The starting design is a 63-residue helical minibinder for apolipoprotein B mRNA editing enzyme catalytic subunit 3C from leaf-nosed bats (Phyllostomidae). Every structure and outcome described here is computed, not measured.

Target sequence: MEPWPSLHPKTYTTNFHNRLFAHGLNNTYLCFQVEKKKYNFPNPCYQGIFRNQPSYLQYIYRVEPLHAEQCFLSWFNDKYPSPHADYHVTWYMSWSPCSECAEEVVSFLGERENVSLSISASRLYKCDDQNQQEGLRLLEQAGAEVAMMSPEDFEYCWDNFVDNSGRSFTYWKGIRRNYYALVDKLKEILWG

Starting design: MDNYKSLDDYIKSDEYKSFVFNENLPEFVRIYFYLSKDKGPNLEDFKEKHKLFLEYMKKKLSQ

Backbone model:
Amino acid sequence: MEPWPSLHPKTYTTNFHNRLFAHGLNNTYLCFQVEKKKYNFPNPCYQGIFRNQPSYLQYIYRVEPLHAEQCFLSWFNDKYPSPHADYHVTWYMSWSPCSECAEEVVSFLGERENVSLSISASRLYKCDDQNQQEGLRLLEQAGAEVAMMSPEDFEYCWDNFVDNSGRSFTYWKGIRRNYYALVDKLKEILWG
Amino acid sequence: MDNYKSLDDYIKSDEYKSFVFNENLPEFVRIYFYLSKDKGPNLEDFKEKHKLFLEYMKKKLSQ
């Protein structure tokens, strides 16, 4: 299924806000860039946005809704079937991958040695759950970079993925304080 | 949406364009076309699926 080209400003700020207790945000948004590696200087070759598929797929079509990560992996495999080019993939996600998606991504990276992956998440999904923590460790062990989105990353995504009508990004209250808290938590999970 | 004889007429209409900022409806339409690609989309099937979508959204909002 084709990725969405841009986000509405309200959708972006609502879903990518890095508040530490984000009740009611049940959707995961994945902003991606795929760039073909060349000697010395990679260039972007495609970008887009996926969201987890809506639960009405189960109700109307009796089809299991895919997570945002699964949508990307399916799309990427269809769009870039050749193993002869090297790609760098960057993910900016409103929630970090769940343990099940982390295992699928690890398998993907093991099968596609021509692909490197960097993940920057706005918030940590169920960060106290041992299975979710192990999923993040497996991603790093598989060679993926796992990081939290910085205030500069939020501004970058606003500039590049949001239909912003030329308006500048407005830093939300607590953006950097929350970033530092999330970075500390991620360090505990990965290295602690 | 009941006033249109084809999906092409509906998606070109001012009614549909007025929903362009409602992420739920454009997403539903994109999914419908994607899942209908093998058999081809048709208006009566779309109306049925659209009715089920509205029932789902009404139930979800009442919770």

The binder's second and third helices sit against a largely aromatic and aliphatic stretch of the target, from P54 to Y61. The second helix also meets the target's N-terminus and forms a salt bridge with its R51. Each trial alters the baseline, the best design so far, through paired changes to the binder.

## Trial 1: F28G/Y34K

Binder F28 packs against target Y56 and makes a backbone hydrogen bond to it, while binder Y34 rests on target M1. With F28G/Y34K, the design ranks far worse and has no reliable pose. Losing either ring plausibly leaves nonpolar target surface uncovered.

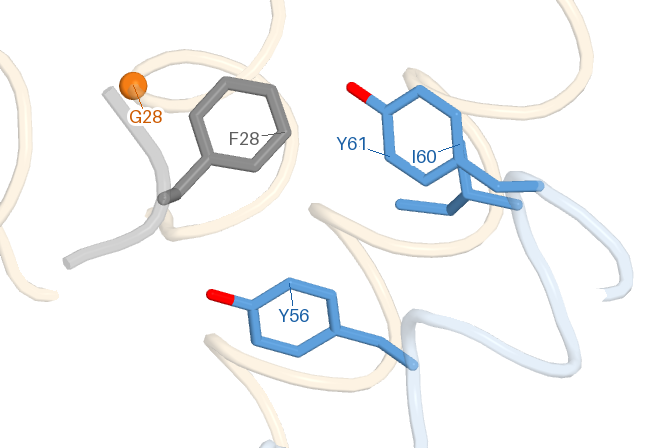
F28G laid onto the earlier pose near target Y56, I60 and Y61, with the old side chain gray, the new orange and target residues blue. In every panel, a dashed line is a polar contact in that particular model; a bond that most other predictions lack is treated as absent in the text.

## Trial 2: Y32W/L35F

Binder Y32 only grazes target Y61, whereas binder L35 packs against it. The modelled interface improves greatly, and Y32W/L35F enters the baseline. W32 remains marginal, but F35 covers both Y61 and V63 of the target. The larger ring may fill this hydrophobic edge better, although its contribution is not isolated.

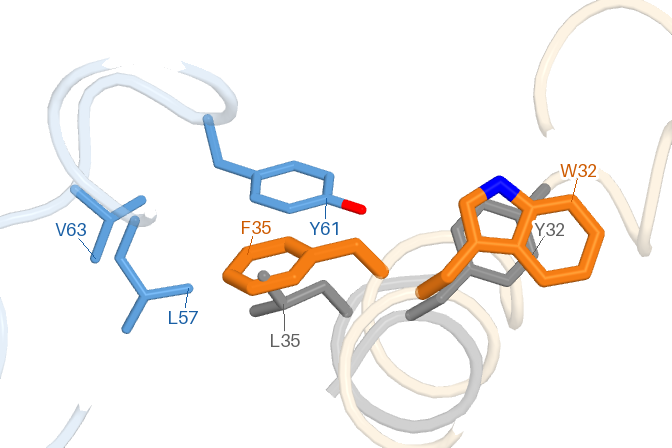
Y32W/L35F with target L57, Y61 and V63.

## Trial 3: Y16R/Y56E

Binder Y16 lies on target T14; binder Y56 hydrogen-bonds to target S55 and packs against S55 and Y56. Replacing both is expected to reduce affinity sharply. No dependable pose emerges, perhaps because charged groups substitute poorly for aromatic packing.

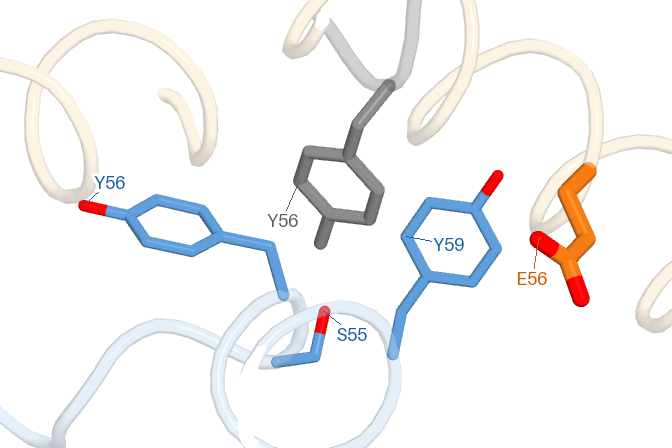
Y56E laid onto the earlier pose beside target S55, Y56 and Y59.

## Trial 4: N24D/K49D

Binder N24 brushes target R51, and binder K49 lies along target I60 and Y61. The variant ranks far worse, its placement uncertain. Aspartate lacks lysine's long aliphatic stem and would bring negative charge toward nonpolar surface, though N24D may also contribute.

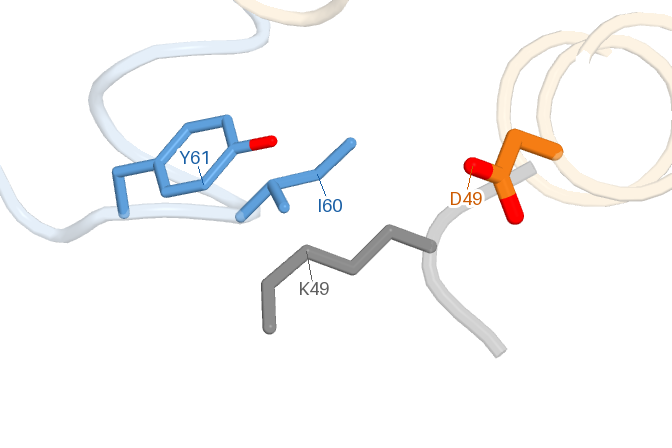
K49D laid onto the earlier pose beside target I60 and Y61.

## Trial 5: F35L/K49M

These changes affect binder F35, on target Y61 and V63, and binder K49, on target I60 and Y61. The modelled interface deteriorates severely, leaving no trustworthy pose. Methionine keeps a long nonpolar chain, so lysine's amine may matter too, but the simultaneous loss of the F35 ring confounds that inference.

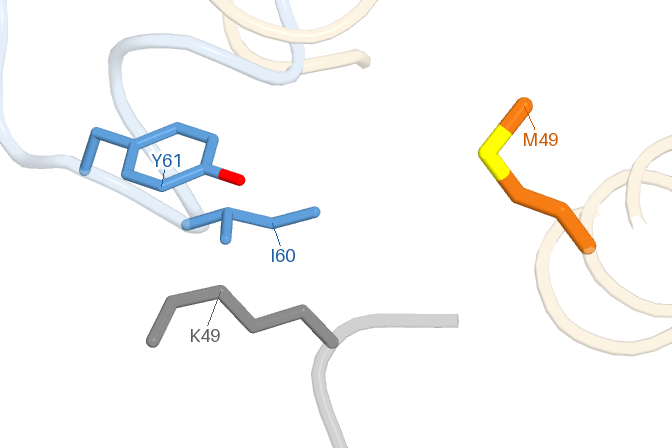
K49M laid onto the earlier pose beside target I60 and Y61.

## Trial 6: Y16H/Y56D

Binder Y16 again starts on target T14, and binder Y56 on target S55 and Y56. The pair ranks far worse and cannot be placed with confidence. Even with a ring retained at position 16, an acid at binder position 56 fares badly, suggesting that tyrosine's broad face is useful there.

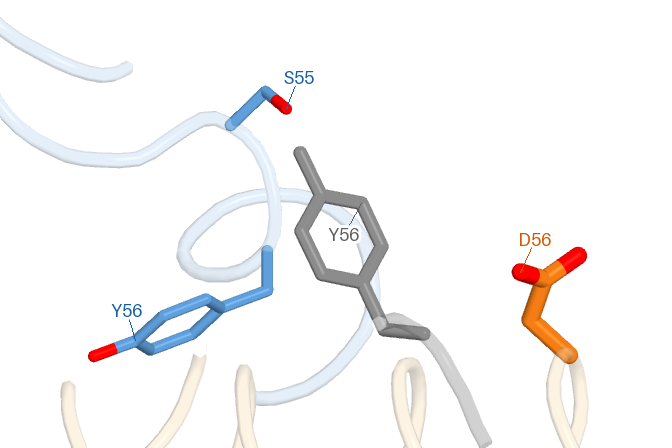
Y56D laid onto the earlier pose beside target S55 and Y56.

## Trial 7: W32L/Y34I

Binder W32 has slight contact with target Y61, and binder Y34 covers target M1. A large reduction in affinity is expected, and the pose becomes unreliable. Both replacements are hydrophobic, so aromatic size or shape probably matters at one or both sites.

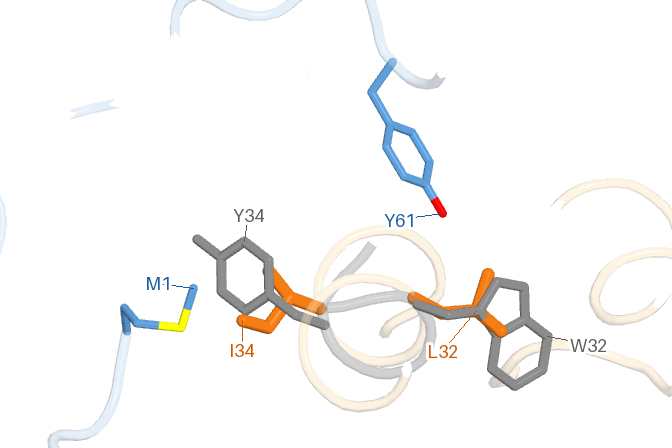
W32L/Y34I with target M1 and Y61.

## Trial 8: E27A/R30L

Binder E27 pairs with target R51 and packs on W4 and P54. Binder R30 lies against target M1 and W4 and hydrogen-bonds to the E2 backbone. After E27A/R30L, the design ranks far worse, without a settled pose. Neither new side chain can form these polar links, which may help orient the helix.

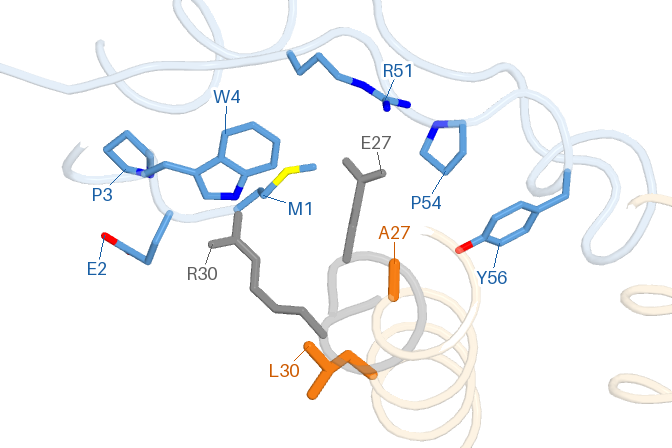
E27A/R30L with target M1 to W4, R51, P54 and Y56.

## Trial 9: P26R/P41Y

Neither P26, in the binder's second helix, nor P41, in a binder loop, touches the target consistently. The modelled interface improves, and P26R/P41Y is carried forward. The new residues make no steady contact either. Binder E27 gains a hydrogen bond to target W4 but loses R51 and P54, and binder L52 leaves target Y59. These contacts do not explain the gain; removing prolines may adjust the backbone.

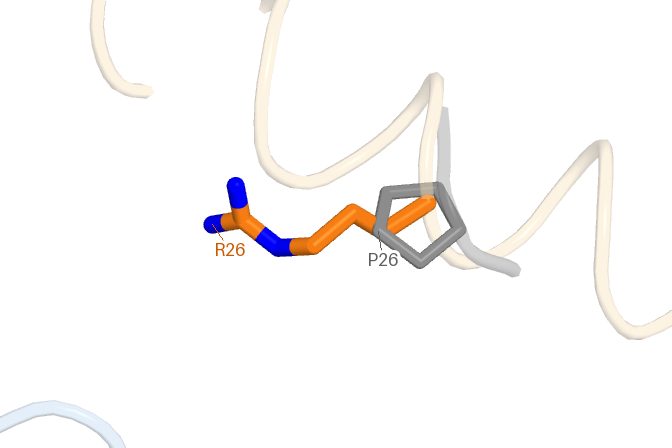
P26R, with no target residue close enough to be drawn.

## Trial 10: Y10D/F28W

Binder Y10 skims target K10 and T14, while binder F28 packs on target Y56. The variant ranks far worse and yields no credible pose. Tryptophan may be too bulky for this site, or aspartate may unsettle the binder's first helix.

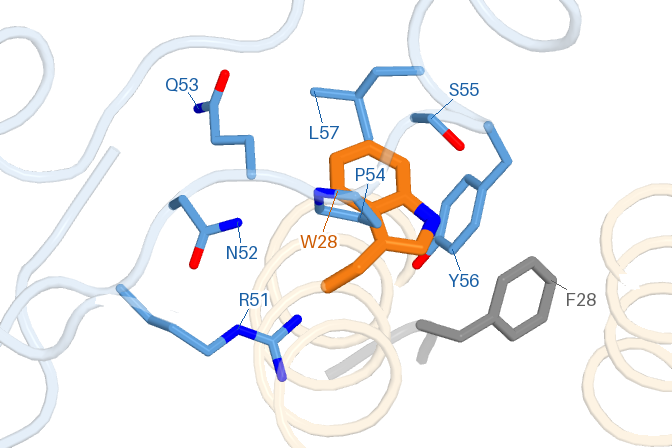
F28W laid onto the earlier pose beside target R51 to L57.

## Trial 11: F35Y/L52F

Binder F35 meets target Y61 and V63, and binder L52 meets target I60. Enlarging both is expected to reduce affinity greatly. The pose is uncertain, possibly because the added hydroxyl or the new ring crowds a close hydrophobic fit.

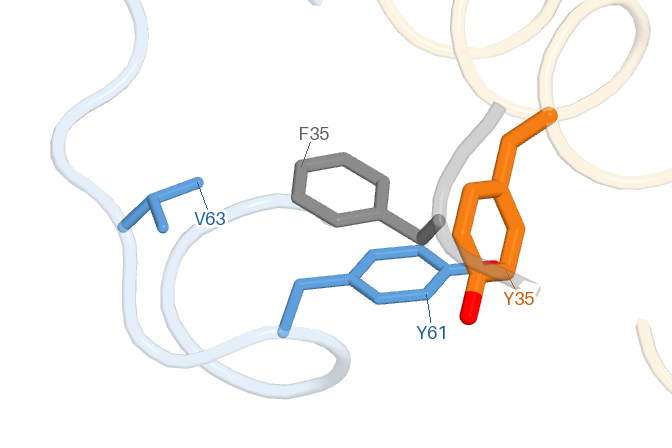
F35Y laid onto the earlier pose beside target Y61 and V63.

## Trial 12: Y34V/L52W

Here the changes replace binder Y34, on target M1, and binder L52, on target I60. The modelled interface deteriorates drastically, and no reliable placement remains. Valine may cover M1 too poorly, tryptophan may overfill the space at I60, or both.

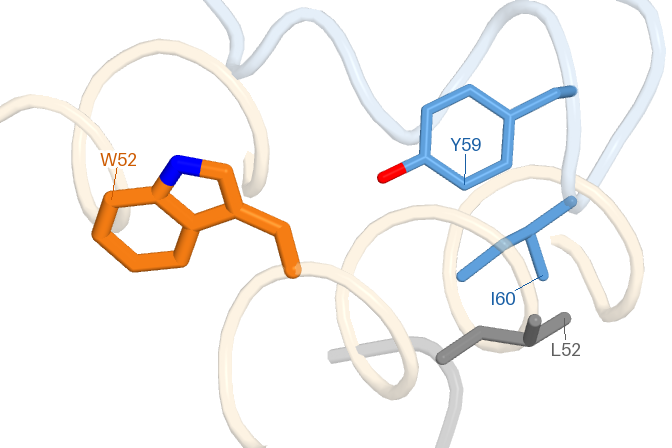
L52W laid onto the earlier pose beside target Y59 and I60.

## Trial 13: N24G/V29Y

Binder N24 now hydrogen-bonds to target R51, while binder V29 has no lasting target contact. N24G/V29Y ranks better and joins the baseline. Neither new residue engages the target steadily. However, binder E27 leaves target W4 and recovers its R51 salt bridge and P54 packing, while binder F19 settles on target T11 as binder E23 loses its hydrogen bond there. Removing the asparagine may free R51 for E27.

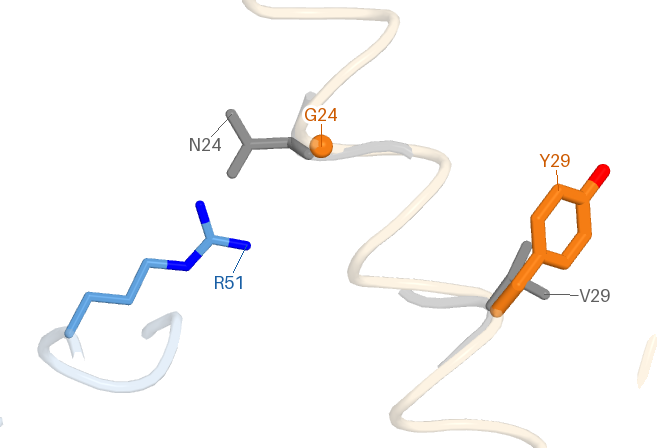
N24G/V29Y with target R51.

## Trial 14: F35S/Y41L

Binder F35 packs on target Y61 and V63, and binder Y41 now also leans on Y61. The changes are expected to reduce affinity. S35 reaches only Y61, and L41 has no steady contact. Binder K49 loses a hydrogen bond to the target's I60 backbone, although binder Y56 regains one to target S55. Thinner aromatic cover around Y61 is a likely cause.

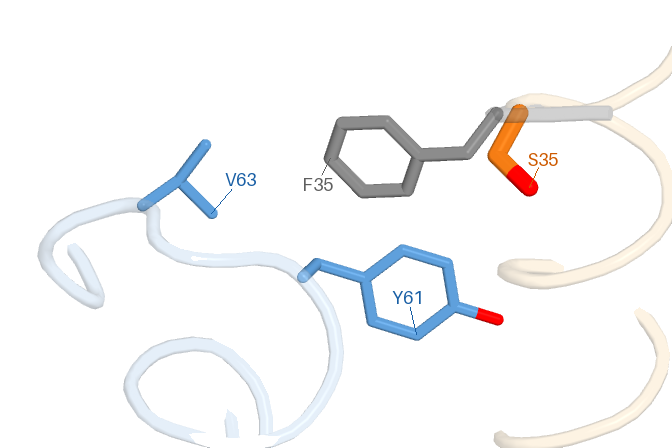
F35S with target Y61 and V63.

## Trial 15: Y10F/F28L

Binder Y10 lightly touches target K10 and T14, and binder F28 rests on target Y56. The design ranks far worse. F10 grazes only T14, while L28 still packs on target Y56 and adds a backbone hydrogen bond. Despite some gains elsewhere, the E27 salt bridge disappears, and binder I31 and Y41 lose target Y56 and Y61, respectively. The smaller leucine may seat the helix differently, though Y10F could share responsibility.

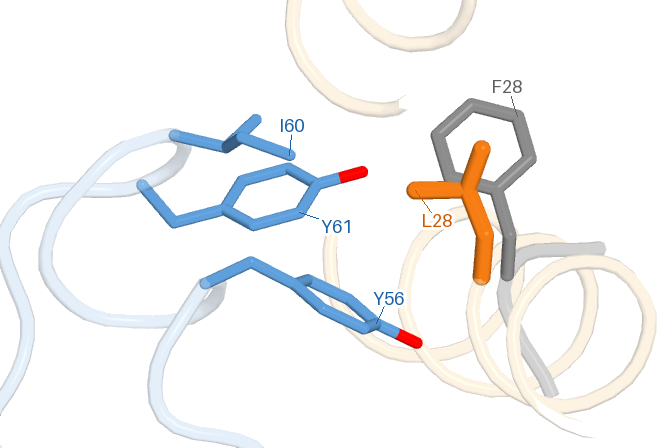
F28L with target Y56, I60 and Y61.

## Trial 16: E27Y/F35L

Binder E27 forms a salt bridge with target R51 and packs on P54; binder F35 spans target Y61 and V63. The modelled interface deteriorates. Y27 packs against target W4, R51 and P54, and L35 keeps only Y61. The added packing apparently cannot offset losing both the charge pair and the V63 contact.

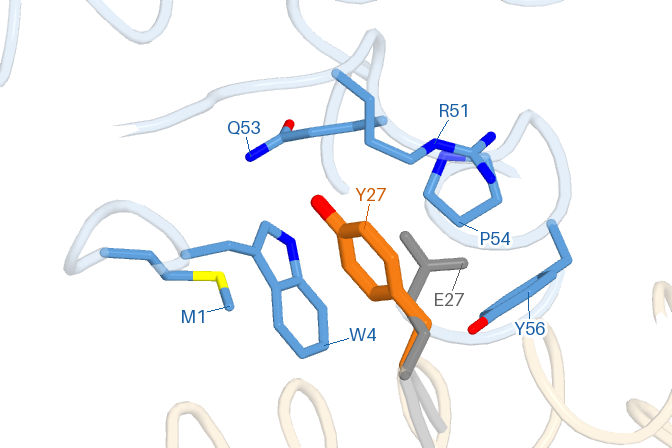
E27Y with target M1, W4, R51, Q53, P54 and Y56.

## The resulting design

The best design comes from trial 13 and carries N24G/P26R/V29Y/Y32W/L35F/P41Y. It ranks far better than the start, and its interface is predicted with confidence.

Final sequence: MDNYKSLDDYIKSDEYKSFVFNEGLREFYRIWFYFSKDKGYNLEDFKEKHKLFLEYMKKKLSQ

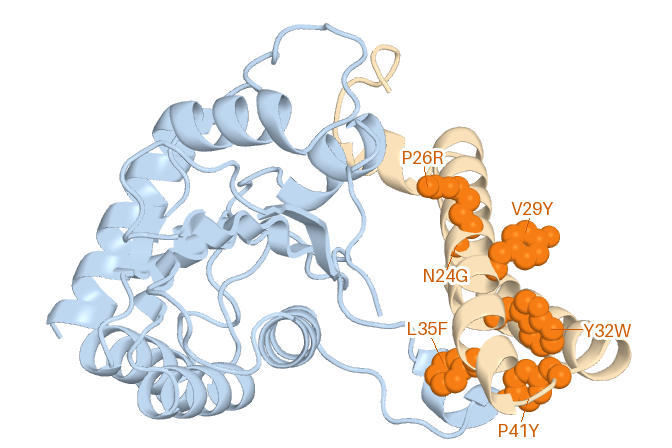
The final complex, with the target pale blue, the binder pale orange and side chains differing from the start as orange spheres.

The predictions favor close hydrophobic cover of the target's P54 to V63 stretch. On the binder, F28, F53 and Y56 present rings to target Y56, I31 reaches from target M1 to Y61, F35 and Y41 flank target Y61, and L52 fits against target I60. Binder Y34 supplies an aromatic face for target M1.

Around this core, the models prefer an acid at binder position 27 for target R51, arginine at 30 for the target's N-terminal backbone, and lysine at 49 for packing and hydrogen bonding at target I60. A further patch, mostly untested, places binder L7, I11, Y16 and F19 against the target between H8 and L25, with salt bridges from binder D8 to target R19 and binder E15 to target K10.

Because changes come in pairs, individual preferences remain inferences. The predictions nonetheless argue against acids at binder positions 49 and 56, larger side chains at 52, loss of the ring at 34, and departures from phenylalanine at 28 or 35.